# Side-chain preferences of a minibinder against SdhE

An exposed tryptophan dominates this site on SdhE, a bacterial FAD assembly factor. It projects from a helix, with prolines and aliphatic side chains around it and glutamates farther out. An 81-residue helical minibinder was varied against this surface one mutation at a time, and each mutant was compared with the template, the best design up to that point. All structures and changes in binding described here were predicted by computation, and none was measured.

Target sequence: MDERHFNRLRWRCRRGLLELDLTLQSFLDRQFAQLTPPEQWAFEILLEAPDNTLLAYLHGMEQPQETELRQIVAKIRQ

Starting binder sequence: MSELKKFYEKIKEAMKKSAPNEEYMRLFDELRDYLKSQGLDERHRQMLWRVGAQMARALRLKMAGKPASEKDLEELKEIFQ

Backbone model:
Amino acid sequence: MDERHFNRLRWRCRRGLLELDLTLQSFLDRQFAQLTPPEQWAFEILLEAPDNTLLAYLHGMEQPQETELRQIVAKIRQ
Amino acid sequence: MSELKKFYEKIKEAMKKSAPNEEYMRLFDELRDYLKSQGLDERHRQMLWRVGAQMARALRLKMAGKPASEKDLEELKEIFQ
Repeated sequence: MDERHFNRLRWRCRRGLLELDLTLQSFLDRQFAQLTPPEQWAFEILLEAPDNTLLAYLHGMEQPQETELRQIVAKIRQ
Repeated sequence: MSELKKFYEKIKEAMKKSAPNEEYMRLFDELRDYLKSQGLDERHRQMLWRVGAQMARALRLKMAGKPASEKDLEELKEIFQ
């Protein structure tokens, strides 16, 4: 992944909600590079979710139906 | 052939040949741009979500040395119906 793509991804992690911003950016900075390519893609797809859906996922109030998305949510939670 | 059917066929062929990540990135971006031009309503967001998840699955299977399954291909078909 080149630096331009990573910087766009970082920008997409800025949702304008403090909890989401801190959680997503911390995960991006600390763990994303260690993910496999399919896991990295799953994270990128997860960012397509609306903010309230994403909050529900991160709080454990909802789960994606898709295995790959559920697995990446589990990695982000803590 | 409709634009959505063209996208379906391209993504199906990518899955059947175990395409690299970069091809999926390009196809996904093109589909998203098309759907934005059509209004990107909730149906279109669900389509993008499900297509993206299928691509993530196809990439995981490729890493495991496995082809896309017939079930995966059928699920892709259902997304575009």

In the starting model, the target's Trp41 was surrounded by Met25 and Phe28 from the binder's second helix and by Gly52, Met55 and Leu59 from its third. The third helix supplied most of the remaining interface, reaching from the target's Ala49 to its Thr36 and Pro38.

## 1. R60A

R60A improved predicted binding. Arg60, on the binder's third helix, had rested against the target's Pro38 and formed a salt bridge with its Glu68. Alanine kept the proline contact and gave up the bridge. Since the binder's Arg57 already paired with Glu68, a second long, flexible cation may have cost more than it contributed. This mutant became the template.

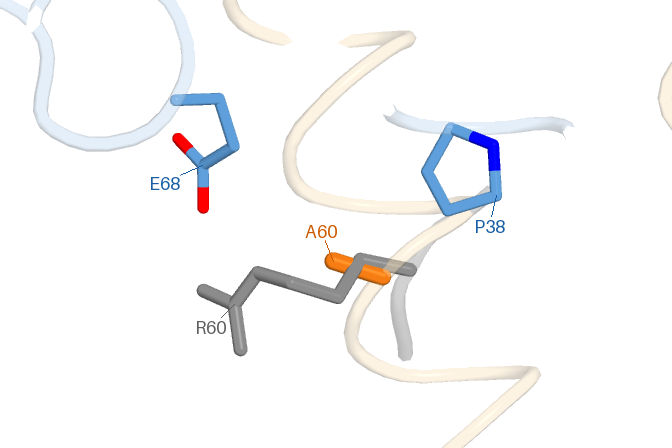
R60A beside the target's Pro38 and Glu68, with the old side chain in gray, the new one in orange and target residues in blue. Only one of the repeated predictions is pictured each time, with dashes for its possible hydrogen bonds; some don't hold up in repeat predictions, and the text doesn't count them.

## 2. F28E

F28E scored far below the template. From the second helix, the phenylalanine had covered the target's Trp41 and Ile45, and without it the binder could not be placed reliably. A carboxylate is probably too costly to strip of water against such a hydrophobic patch.

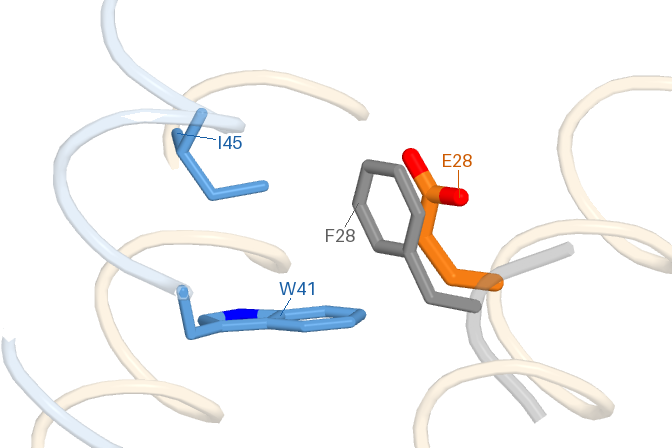
F28E with the target's Trp41 and Ile45.

## 3. M63E

The calculation disfavored M63E. Met63, late in the third helix, had touched the target's Thr36 and Pro38, whereas glutamate kept only the proline. The uncharged thioether presumably suited the threonine methyl group and the proline ring better.

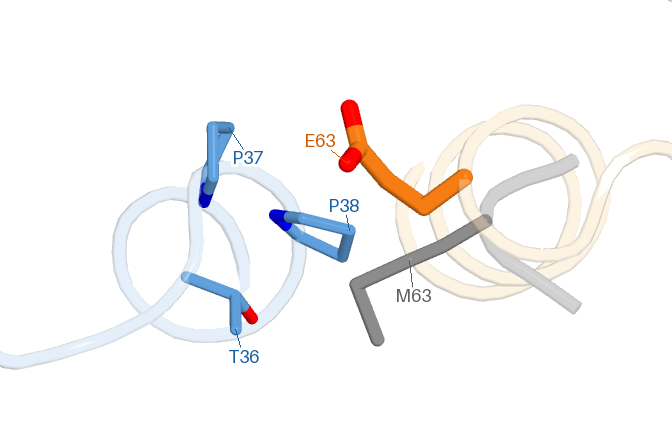
M63E near Thr36, Pro37 and Pro38 of the target.

## 4. A60L

With A60L, predicted binding was sharply reduced. The alanine had sat against the target's Pro38, and the leucine mutant gave no dependable model of the complex. Size alone cannot explain this, because arginine had been accommodated here. Leucine's branched end may be harder to steer away from the proline than a slender, flexible chain.

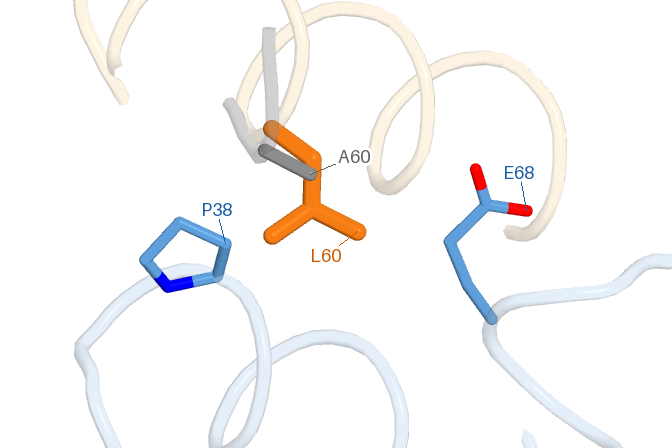
A60L with the target's Pro38 and Glu68.

## 5. A56F

A56F was strongly disfavored by the calculation. Ala56 lay midway along the binding face of the third helix, against the target's Glu68. With phenylalanine there the binding mode became uncertain, which suggests that the helix approached too closely to admit a ring.

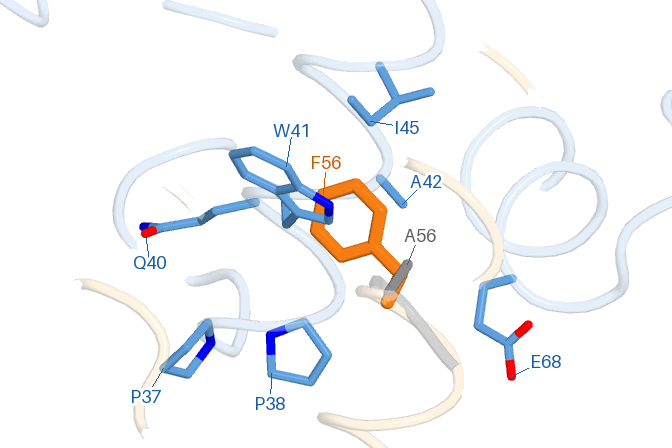
A56F laid onto the template's pose, among the target's Pro37, Pro38, Gln40, Trp41, Ala42, Ile45 and Glu68.

## 6. W49L

W49L left predicted binding essentially unchanged. The binder's Trp49, early in the third helix, had spread over the target's Ile45, Leu46, Ala49, Tyr57 and Leu69 and hydrogen-bonded to Glu66. Leucine retained Ile45, Ala49 and Leu69 and added Glu48.

Elsewhere, the binder's Arg45 gained a hydrogen bond to the backbone of the target's Glu48, and the binder's Met63 exchanged the target's Thr36 for Pro37. Gains and losses apparently balanced, and the template kept its tryptophan.

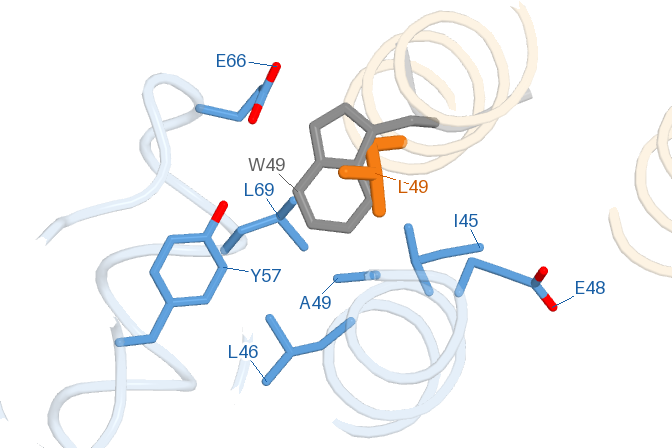
W49L with the target's Ile45, Leu46, Glu48, Ala49, Tyr57, Glu66 and Leu69.

## 7. R57Q

A large reduction in predicted binding followed R57Q. Arg57, on the third helix, had lain along the target's Glu68 and supplied its remaining salt bridge to the binder. Glutamine can form hydrogen bonds but lacks the charge, a plausible reason why no convincing complex emerged.

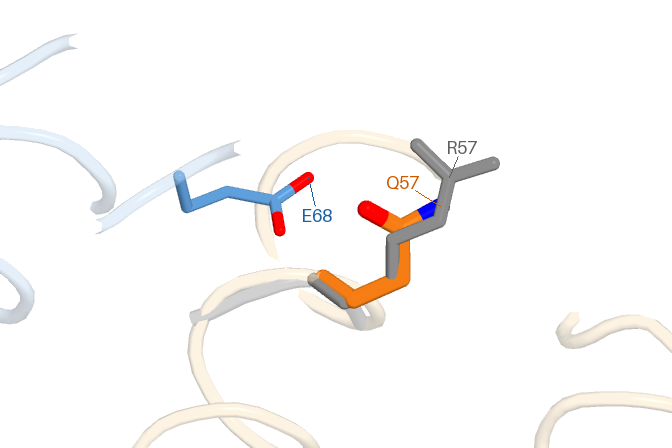
R57Q superimposed on the template's pose, next to the target's Glu68.

## 8. W49M

W49M scored about level with the template and was not carried forward. Methionine touched the target's Ile45, Glu48, Ala49 and Leu69, giving up the tryptophan's contacts with Leu46, Tyr57 and Glu66. The binder's Ala53 lost the target's Leu69, and the binder's Met63 again traded Thr36 for Pro37. The broad reach of the indole thus seemed dispensable.

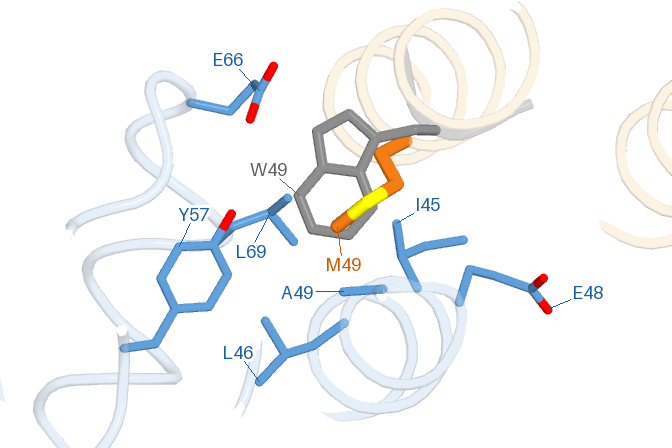
W49M amid the target's Ile45, Leu46, Glu48, Ala49, Tyr57, Glu66 and Leu69.

## 9. A53S

The calculation heavily disfavored A53S. This third-helix alanine had nestled against the target's Glu66 and Leu69, and the serine mutant had no well-defined position on the target. A partly buried hydroxyl or serine's lower helix propensity could be responsible, though the contacts do not explain so large an effect.

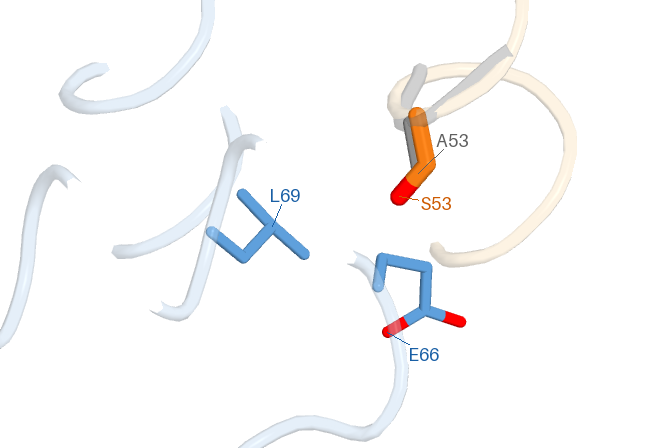
A53S beside Glu66 and Leu69 of the target.

## 10. W49Y

W49Y scored below the template. Tyrosine lost the tryptophan's hold on the target's Leu46, Tyr57 and Glu66 and lay against Ile45, Glu48, Ala49 and Leu69, while the binder's Ala56 picked up the target's Ala42. Leucine and methionine had the same partners as tyrosine without penalty, so the contacts leave the decline unexplained.

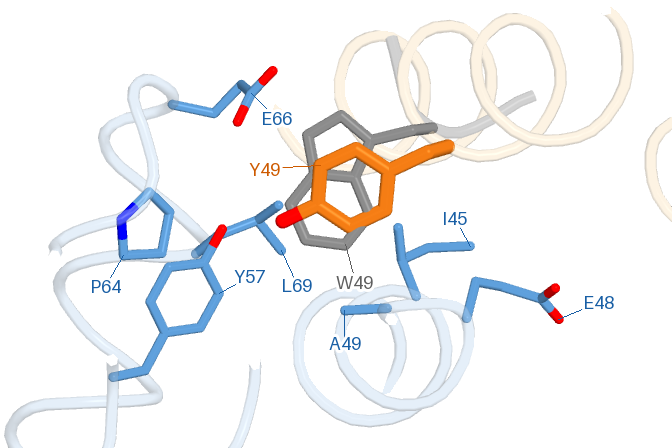
W49Y with the target's Ile45, Glu48, Ala49, Tyr57, Pro64, Glu66 and Leu69.

## 11. L59P

Predicted binding was greatly reduced by L59P. Leu59 had spanned the target's Pro38 and Trp41, and no trustworthy arrangement was found for the mutant. Proline lacks both leucine's reach and a backbone amide hydrogen, so it probably distorted the third helix as well as removing packing.

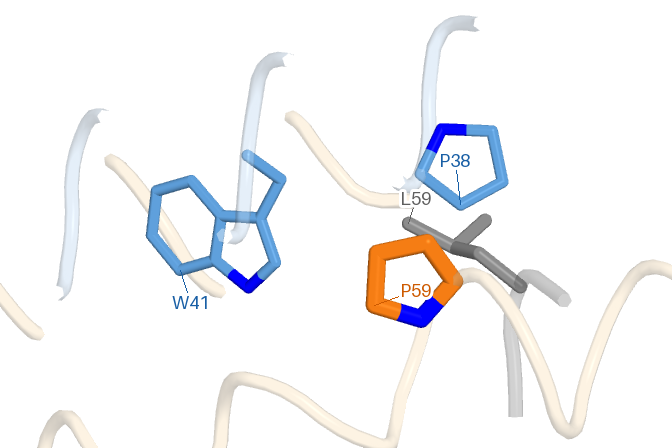
L59P next to the target's Pro38 and Trp41.

## 12. A56R

A56R scored far below the template. Although the alanine had touched the target's Glu68, placing a positive charge there left the complex poorly defined. As with phenylalanine, the likely problem was bulk: a nearby opposite charge is of little use if the side chain has no room.

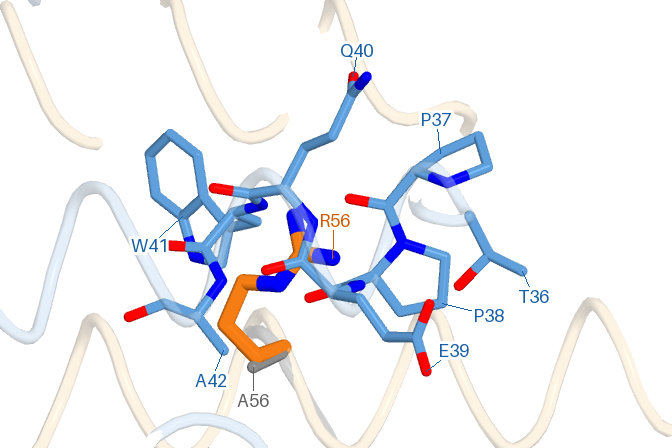
A56R laid onto the template's pose, along the target's stretch from Thr36 to Ala42.

## 13. R57F

R57F was disfavored by a wide margin. The mutation removed the arginine's salt bridge to the target's Glu68, and the calculation could not settle on a bound orientation. Neither a polar amide nor a large aromatic ring had substituted for arginine, which points to charge as the important property.

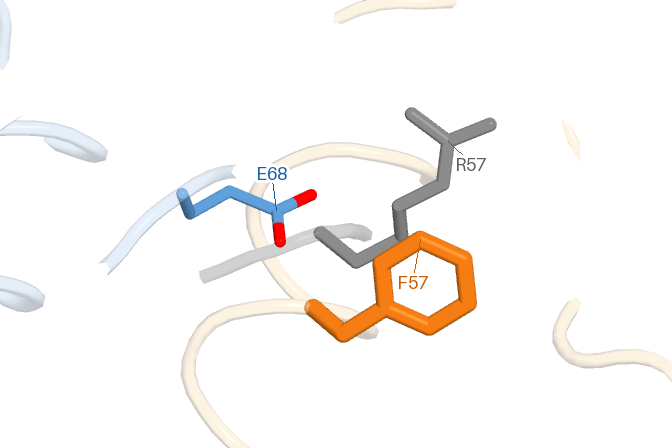
R57F with the target's Glu68.

## 14. L59M

L59M greatly improved predicted binding. Methionine contacted the target's Pro38 and Trp41, just as leucine had, so the gain did not come from new partners. Its unbranched chain may have fitted better against the two rings, and sulfur often interacts favorably with aromatic groups. The mutation joined R60A in the template.

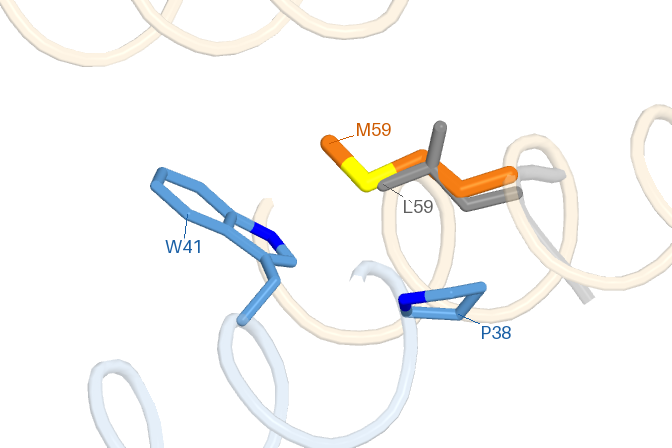
L59M beside Pro38 and Trp41 of the target.

## 15. W49I

The calculation favored W49I. Isoleucine touched only the target's Glu48 and Ala49, shedding the tryptophan's other contacts, and the binder's Ala53 lost the target's Leu69. Meanwhile the binder's Arg45 hydrogen-bonded to the backbone of the target's Glu48 and settled against its Pro50.

The compact, beta-branched side chain may have let this end of the helix seat better. Leucine had allowed the same hydrogen bond without a gain, though it was tested before L59M, so that bond alone is not a sufficient explanation. W49I was carried forward.

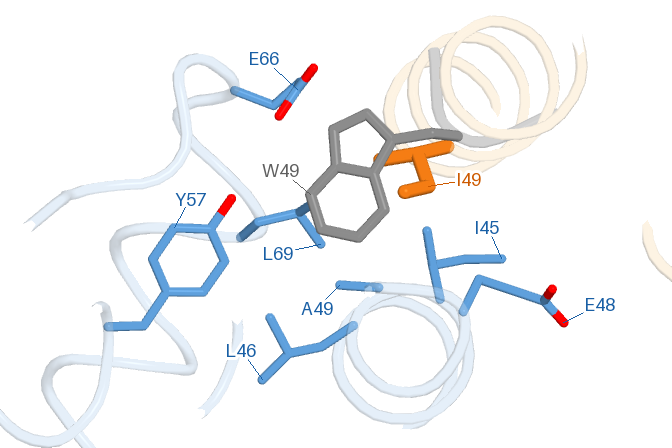
W49I among the target's Ile45, Leu46, Glu48, Ala49, Tyr57, Glu66 and Leu69.

## 16. Q54K

Q54K made no appreciable difference to predicted binding. Neither glutamine nor lysine at this third-helix position made lasting contact with the target, so the added charge presumably found no partner. The template kept Gln54.

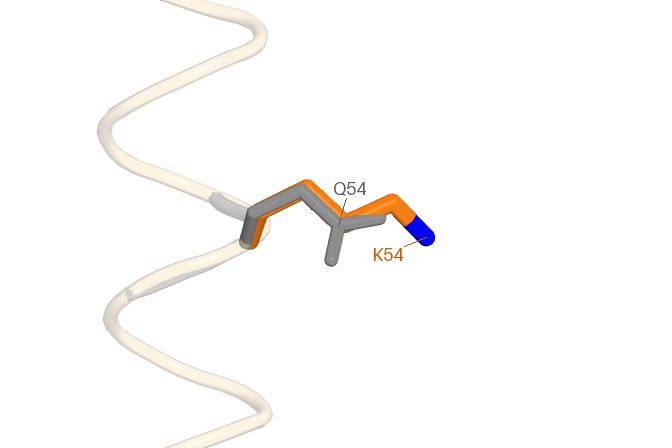
Q54K, with no target residue near enough to be drawn.

## The best design and what the site prefers

The best design of the series was W49I+L59M+R60A. It scored far above the starting binder, and its interface was predicted with confidence.

Final binder sequence: MSELKKFYEKIKEAMKKSAPNEEYMRLFDELRDYLKSQGLDERHRQMLIRVGAQMARAMALKMAGKPASEKDLEELKEIFQ

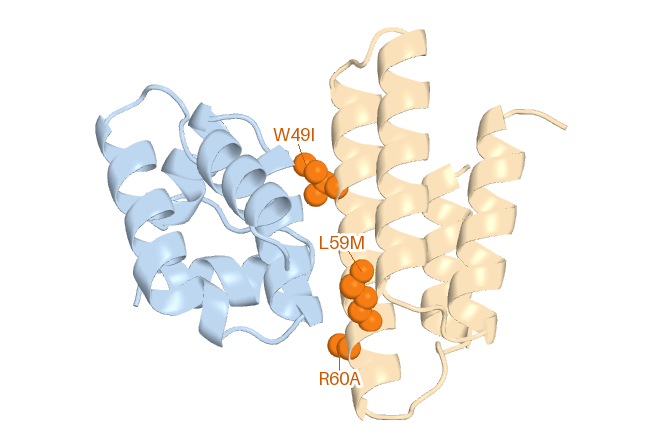
The whole final complex, with the target in pale blue, the binder in pale orange and the side chains that differ from the start as orange spheres.

The predictions favor a hydrophobic collar around the target's Trp41, with the binder's Phe28 reaching to Ile45 and its Met59 reaching to Pro38. The binder's Met25, Gly52 and Met55 completed that collar, and its Arg32 paired with the target's Glu48, but these were not varied. The target's Glu68 appears to need a positive partner at binder position 57, while a second one at 60 is dispensable.

Along the binder's third helix, the predictions favor alanine at 53, 56 and 60, methionine at 63, and isoleucine at 49 despite its smaller footprint. They argue against acidic side chains at 28 and 63, tyrosine at 49, serine at 53, bulk at 56, loss of the charge at 57, proline at 59 and leucine at 60.